Biochemist: How does a small protein grip a site that combines a strand edge, with its backbone hydrogen-bonding groups, and a mixture of oily and charged side chains? The target is the bacterial ferric uptake regulation protein, and the design is a 63-residue minibinder.

The target sequence is: MSDEKQERLDWAIQTCVDRGLRRTNAMRELLKELISSKSPKTLADLIKSKRLDGICDRATVFRLLGRLVEKGVVRRLGFHERAAYYAFSYPGECNDYLICTDCGIIEPLDMKCPVESLQKEVMKNSGFSSLHHELEFFGQCPACA

The starting binder is: GPELKNYMRLINVFEVLNEVQSVPVYVPMEELIRDKERALRKYFAMAARKMIRKYRRILREAQ

Modelled complex:
């Protein structure tokens, strides 16, 4: 793993431990998979991962995802009855997504964060130090239009 | 075609009393298209106010 990805992994594990989770190999490997992914992943995607093969089963992955979302290191994305997607969430990084209201596909926004300067202003004026934001754009993808 | 929902959801995430909180605000895409800068300022300010109110409420209830 790159130095940058290792830093994210160390932060995520420490954050989870600080917020009451036990450090386990299954948690570590699930976080590695999410950090290495360029796009949000469904539970089905994660279970098919070679990294998790032989490490943890479907039920364990499902329960861990719920806990990781609760502790703020993983983000759950989706629209109504569509399958949920999961993505790693790291403070100070802008993680913005496009979500199709018809088919439920989720893609990362491939552009510079439009509110980065506003967030810095709010932090300065409010005194908050760990504030971050997430943007989700809901609309119709080209295939569904 | 199906009914379209065109909006941006802005989610502020913060920590209080060792728990993660989130506060969503919904921005109609028509406002973003009309004047992006104004819409972002308006709704980000709204989100910040909601965040601060939730933060203060949680601290009061913990006393």
């Amino acid at each position: 793993m790159s130095d940058e990805k290792q830093e994210r992994l160390d932060w995520a594990i420490q954050t989870c431990v600080d917020r009451g989770l036990r450090r386990t190999n299954a948690m570590r490997e699930l976080l590695k998979e999410l950090i290495s992914s360029k796009s949000p992943k469904t539970l089905a995607d994660l279970i098919k991962s070679k990294r998790l093969d032989g490490i943890c089963d479907r039920a364990t992955v499902f329960r861990l995802l719920g806990r990781l979302v609760e502790k703020g290191v993983v983000r759950r994305l989706g629209f109504h009855e569509r399958a949920a997607y999961y993505a790693f969430s790291y403070p100070g990084e802008c993680n913005d997504y496009l979500i199709c209201t018809d088919c439920g596909i989720i893609e990362p926004l491939d552009m510079k964060c439009p509110v980065e300067s506003l967030q810095k202003e709010v932090m300065k004026n409010s005194g908050f130090s760990s504030l971050h934001h997430e943007l989700e754009f809901f609309g119709q993808c080209p295939a569904c239009a | 075609g199906p009914e379209l929902k065109n909006y941006m959801r802005l989610i502020n995430v913060f920590e209080v009393l060792n728990e993660v909180q989130s506060v969503p605000v919904y921005v109609p895409m028509e406002e973003l298209i009309r004047d992006k800068e104004r819409a972002l300022r308006k709704y980000f300010a709204m989100a910040a106010r909601k965040m601060i109110r939730k933060y203060r409420r949680i601290l009061r209830e913990a006393q």

Structural biologist: The binder lays its first strand along target residues His132 to Phe138, while its second helix covers target Val115, Leu118, Val122 and Phe128. All structures and binding effects here are computed, not measured, and may be mistaken. Each step alters the incumbent, the best binder so far, and is compared with it.

Biochemist: What does F14N do?

Structural biologist: Predicted binding is far weaker. Phe14, on the binder's first strand, rests against target Phe128, and with asparagine the model cannot place the binder reliably. A small polar amide probably makes a poor substitute for contact between aromatic rings.

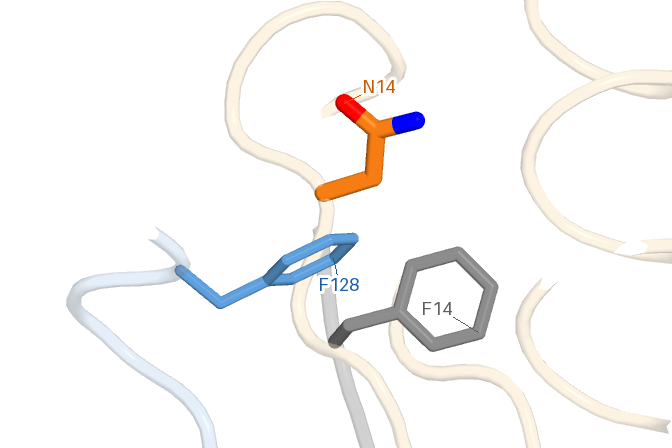
F14N, overlaid on the incumbent's pose, with the old side chain gray, the new one orange and target Phe128 blue. In every panel, a dashed line is a polar contact in that particular model; some don't hold up in repeat predictions, and the text doesn't count them.

Biochemist: And L40N, in the second helix?

Structural biologist: It is predicted to diminish binding greatly. Binder Leu40 touches target Val115 and Leu118, whereas the variant has no dependable docking. Asparagine is nearly leucine's size, but burying its amide against hydrocarbon likely costs hydrogen bonds to water without replacing them.

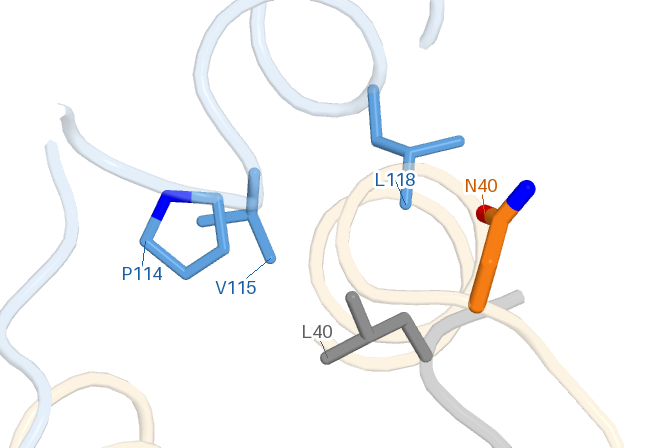
L40N, overlaid on the incumbent's pose, with target Pro114, Val115 and Leu118.

Biochemist: What about M8V, N18E and M51Y together?

Structural biologist: The predicted effect is negative, so the starting design stays. There, binder Met8 contacts target Leu135 and Phe137, binder Asn18 hydrogen-bonds from a loop to the backbone of target Asp18, and binder Met51 meets target Phe128 and Leu131. The variant's placement is uncertain, and no single substitution can be blamed.

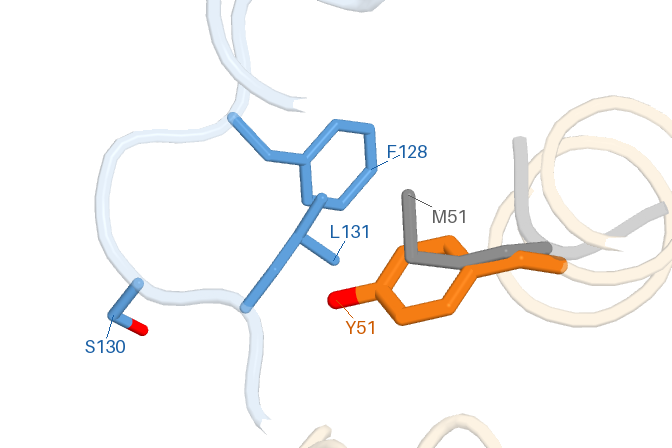
M51Y beside target Phe128, Ser130 and Leu131.

Biochemist: How does I11T fare in the first strand?

Structural biologist: It is predicted to boost binding and becomes the incumbent. Binder Thr11 keeps the backbone hydrogen bond to target Glu134 but lacks isoleucine's contact with target Glu136. That loss hardly explains a gain. Perhaps threonine suits these acidic neighbours better while retaining the branched shape that favors a strand.

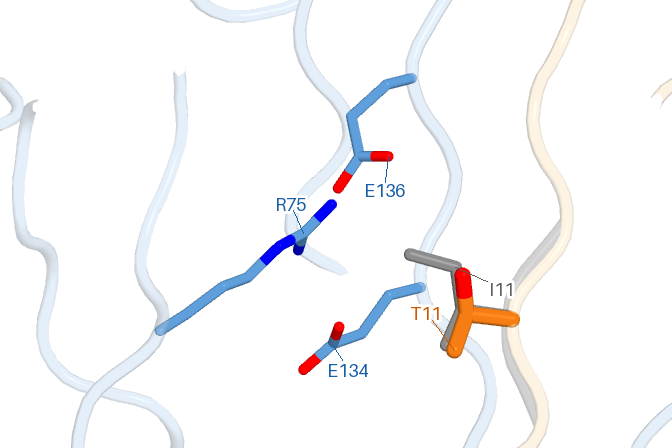
I11T with target Arg75, Glu134 and Glu136.

Biochemist: Suppose R9N, T11W and M51I are added.

Structural biologist: That variant is far less likely to bind, by the model. Binder Arg9 pairs its backbone with target Glu136, forms a salt bridge to it and touches target Phe138. Asparagine removes the charge, tryptophan adds bulk to the strand, and isoleucine reshapes the helix surface facing target Phe128. No trustworthy complex emerges, and any of these could be responsible.

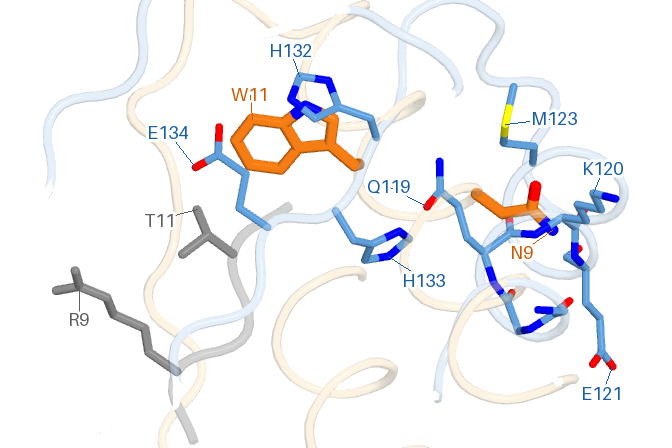
R9N and T11W, overlaid on the incumbent's pose, with target residues including His132, His133 and Glu134.

Biochemist: What comes of N6H, F44M and Y55H?

Structural biologist: Predicted binding is stronger, and all three carry forward. In a binder loop, His6 settles against target Gly139, which asparagine only grazed. On the second helix, Met44 keeps target Val115 and Leu118 but trades Val122 and His133 for Gln119, while binder His55 still meets target Phe128. Binder Leu40 also gains target Pro114, and binder Met29 loses target Phe137. Flexible methionine may fit better than a rigid ring, but the credit cannot be divided.

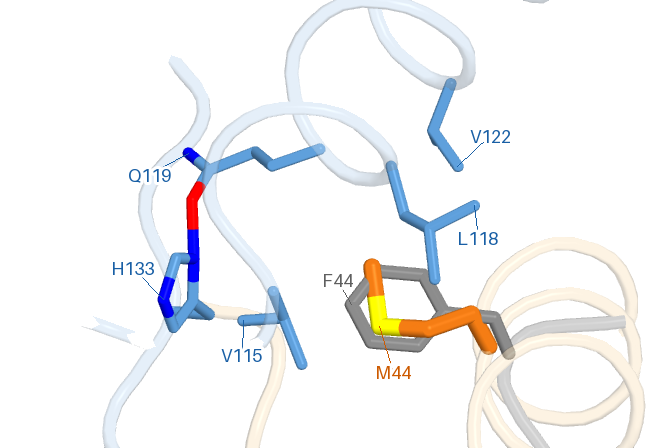
F44M among target Val115, Leu118, Gln119, Val122 and His133.

Biochemist: And L40S on this incumbent?

Structural biologist: It is predicted to bind much worse. Binder Leu40 now covers target Pro114 and Val115, and serine leaves the docking unresolved. Together with the asparagine result, this suggests that the position needs nonpolar bulk.

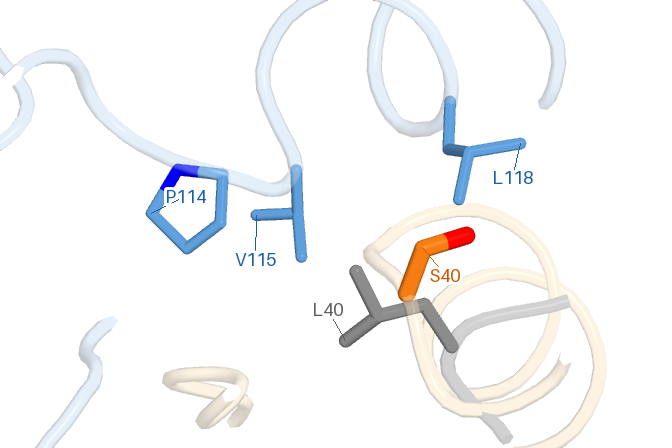
L40S, overlaid on the incumbent's pose, near target Pro114, Val115 and Leu118.

Biochemist: How about R9K, E15M and H55Y?

Structural biologist: Together they are predicted to diminish binding. Binder Lys9 keeps the backbone bond to target Glu136 without the salt bridge. Binder Met15 still touches target Arg19 but cannot pair with its charge as glutamate does, and binder Tyr55 stays against target Phe128. Binder Val20 and Ala48 also lose target Arg19 and Val122, respectively. The missing salt bridges are a plausible cause, though neither is isolated.

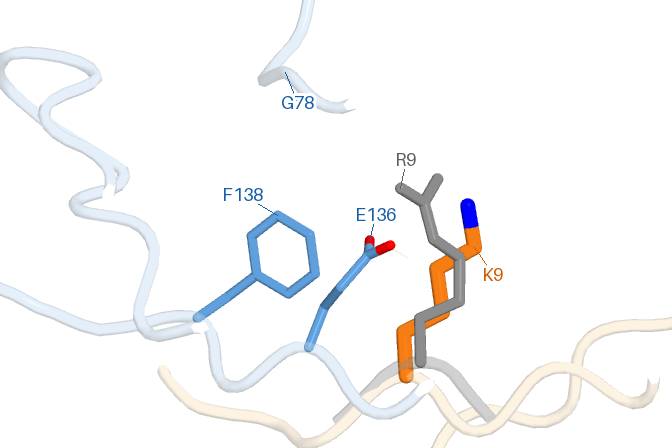
R9K with target Gly78, Glu136 and Phe138.

Biochemist: What happens with L10S, V20M and M29I?

Structural biologist: The predicted effect is strongly negative. Binder Leu10 lies against target His133 and Leu135, and Val20, on the binder's second strand, meets target Arg19, Lys71 and Gly72. Met29, on its first helix, scarcely reaches the target. The variant has no reliable placement. Losing leucine's hydrophobic surface could account for that, but so could the accompanying changes.

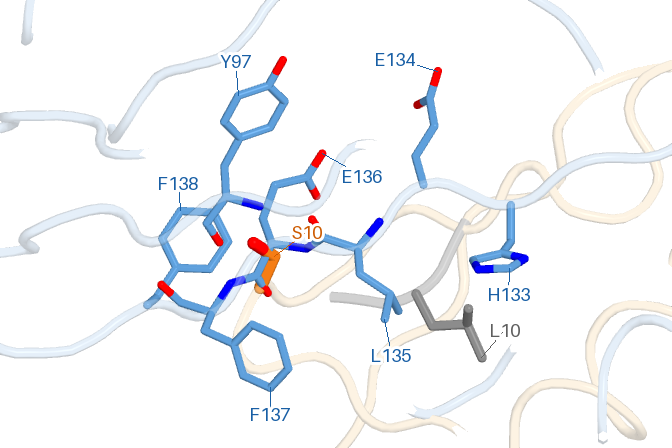
L10S, overlaid on the incumbent's pose, with target residues including His133 and Leu135.

Biochemist: What does Y7M do alone?

Structural biologist: Predicted binding is much weaker. Tyr7, early in the binder's first strand, both hydrogen-bonds to the backbone of target Phe138 and leans against that residue. Methionine has the same backbone groups, yet the docking becomes uncertain, which points to a role for tyrosine's ring.

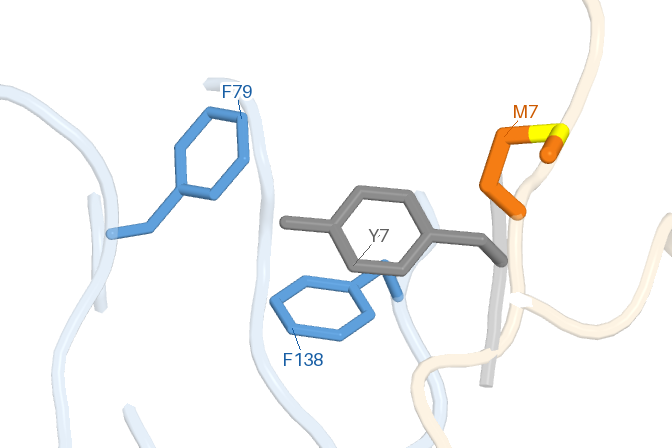
Y7M beside target Phe79 and Phe138.

Biochemist: And Y7M combined with K5T and V20D?

Structural biologist: This too is predicted to bind far worse, with no settled arrangement. Binder Lys5, in a loop, only brushes target Thr101 and Phe138, while aspartate puts a charge where binder Val20 meets target Arg19 and Lys71. Y7M alone is so costly that little can be learned about its companions.

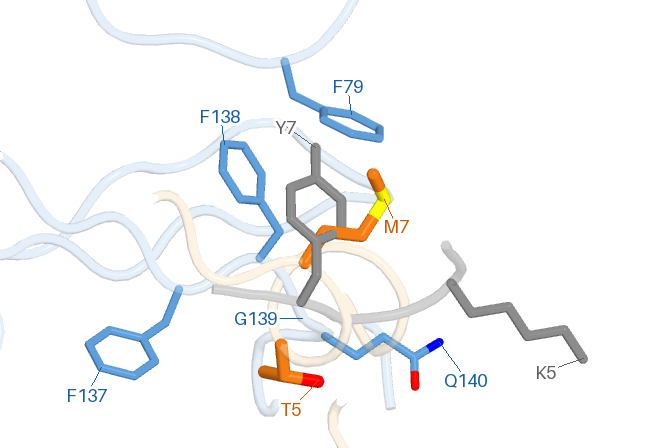
Y7M and K5T, overlaid on the incumbent's pose, with target Phe79 and Phe137 through Gln140.

Biochemist: Where do R9G, N18D and M44Q lead?

Structural biologist: To a design much less likely to bind, by the model, and one it cannot dock convincingly. Glycine removes binder Arg9's salt bridge to target Glu136 and may loosen the strand. Glutamine brings polarity where binder Met44 meets target Val115 and Leu118. Binder Asn18 hardly contacts target Arg19, so its replacement seems a less likely cause.

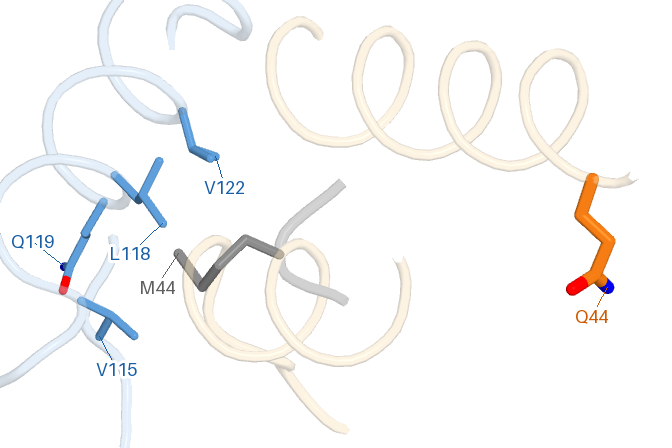
M44Q, overlaid on the incumbent's pose, with target Val115, Leu118, Gln119 and Val122.

Biochemist: What about T11S, F14L and E15M?

Structural biologist: They are predicted to diminish binding sharply, leaving the new contacts unknown. The binder's strand gives up threonine's branching opposite target Glu134, the ring against target Phe128 and the charge paired with target Arg19. This agrees with the earlier sensitivity of binder Phe14 without isolating it.

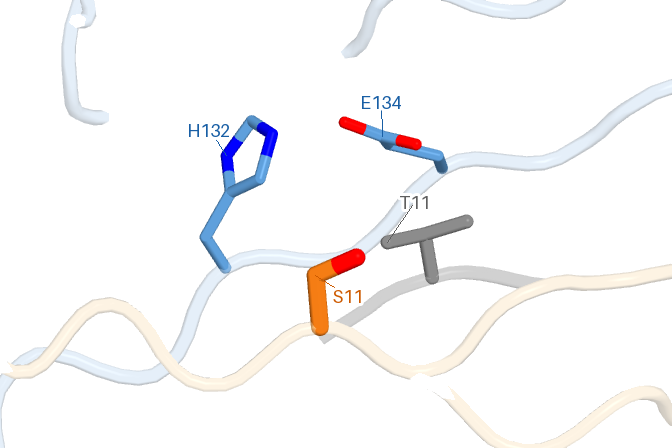
T11S with target His132 and Glu134.

Biochemist: How does Y7L compare with the incumbent?

Structural biologist: Its predicted binding is far weaker. Binder Tyr7's hold on target Phe138 gives way to an undefined interface. Since neither leucine nor methionine serves, hydrophobicity alone seems insufficient, and tyrosine's flat shape or its hydroxyl may matter.

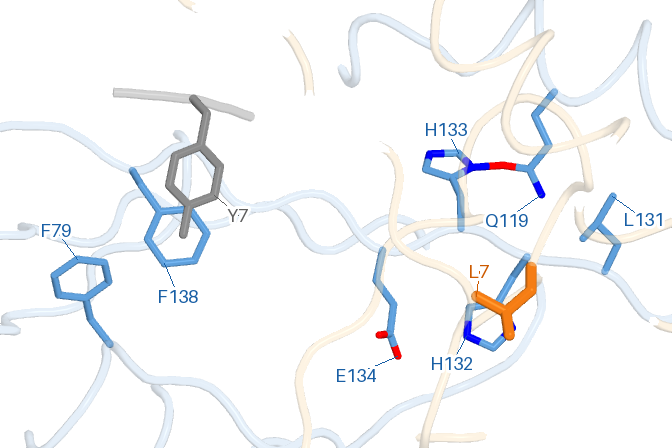
Y7L, overlaid on the incumbent's pose, with target residues including Phe79 and Phe138.

Biochemist: And V13L?

Structural biologist: The predicted effect is negative. Like valine, binder Leu13 bonds to the backbone of target His132 and touches target His132 and Glu134. Elsewhere, binder Met29 and Ile52 gain target Phe137 and Ser126, respectively, while binder Asn12 and Val20 lose target Leu131 and Arg19. These exchanges give no clear explanation, though valine's greater preference for strands may contribute.

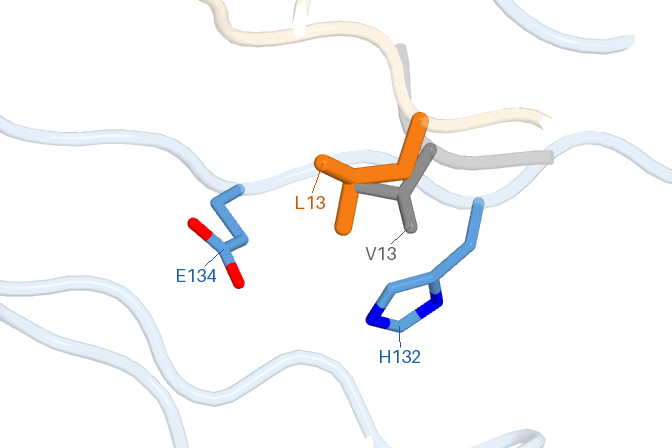
V13L beside target His132 and Glu134.

Biochemist: What does M51E do in the second helix?

Structural biologist: It is predicted to bind far worse. Binder Met51 nestles against target Phe128 and Leu131, and with glutamate the model finds no credible fit. Burying a carboxylate against those nonpolar side chains is probably too expensive.

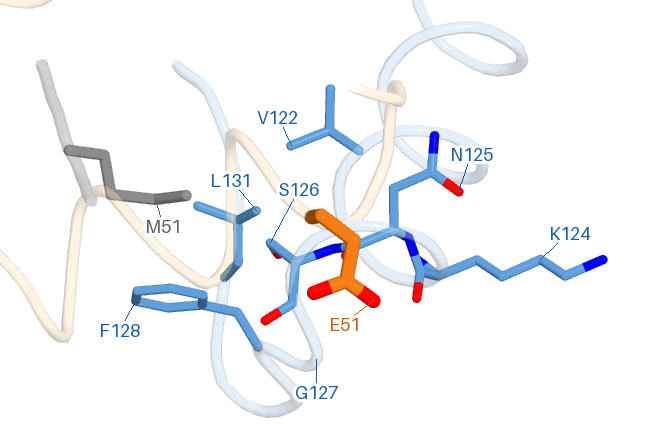
M51E, overlaid on the incumbent's pose, with target residues including Phe128 and Leu131.

Biochemist: And N12L in the first strand?

Structural biologist: It is predicted to boost binding and is kept. Binder Leu12 contacts target Leu131 as asparagine did, but presumably offers it a better hydrophobic match. Binder Met44 also gains target Val122, while binder Leu10 loses target His133 and binder Leu40 loses target Val115.

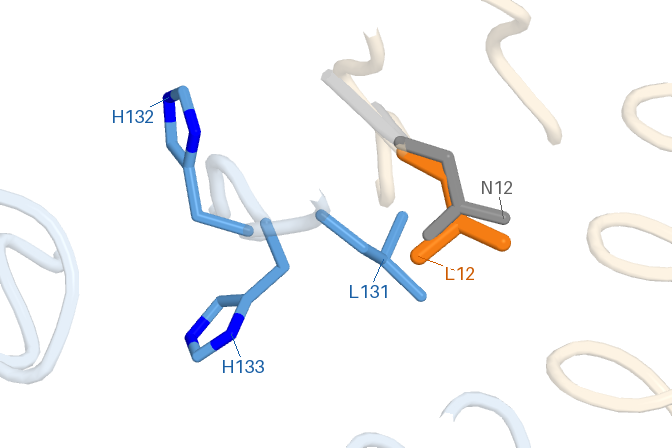
N12L with target Leu131, His132 and His133.

Biochemist: Which design is best overall?

Structural biologist: The one carrying N6H, I11T, N12L, F44M and Y55H. It is predicted to bind far better than the start, and its interface is modelled with confidence.

Its sequence is: GPELKHYMRLTLVFEVLNEVQSVPVYVPMEELIRDKERALRKYMAMAARKMIRKHRRILREAQ

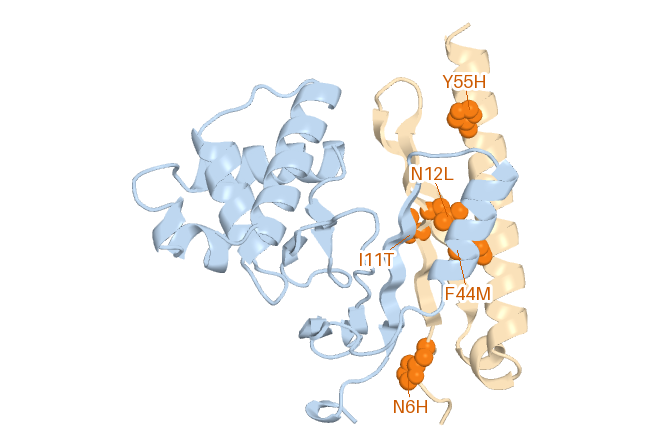
The whole final complex, with the target pale blue, the binder pale orange and side chains that differ from the start as orange spheres.

Biochemist: So what does this target want from a binder?

Structural biologist: The predictions favor a strand whose positions 7, 9, 11 and 13 pair with the backbones of target Phe138, Glu136, Glu134 and His132. Along that binder strand they prefer aromatic Tyr7 and Phe14, threonine over isoleucine at 11, leucine over asparagine at 12, and valine over leucine at 13. Nonpolar Met8 and Leu10 and the salt bridges from Arg9 and Glu15 also look useful to the binder, though that evidence comes from combined substitutions.

On the binder's second helix, they favor nonpolar Leu40 near target Pro114 and Met51 against target Phe128 and Leu131, with less direct support for binder Met44 against target Leu118 and Val122. They disfavor small polar residues at binder positions 14 and 40, a negative charge at 51, and an aliphatic replacement for Tyr7.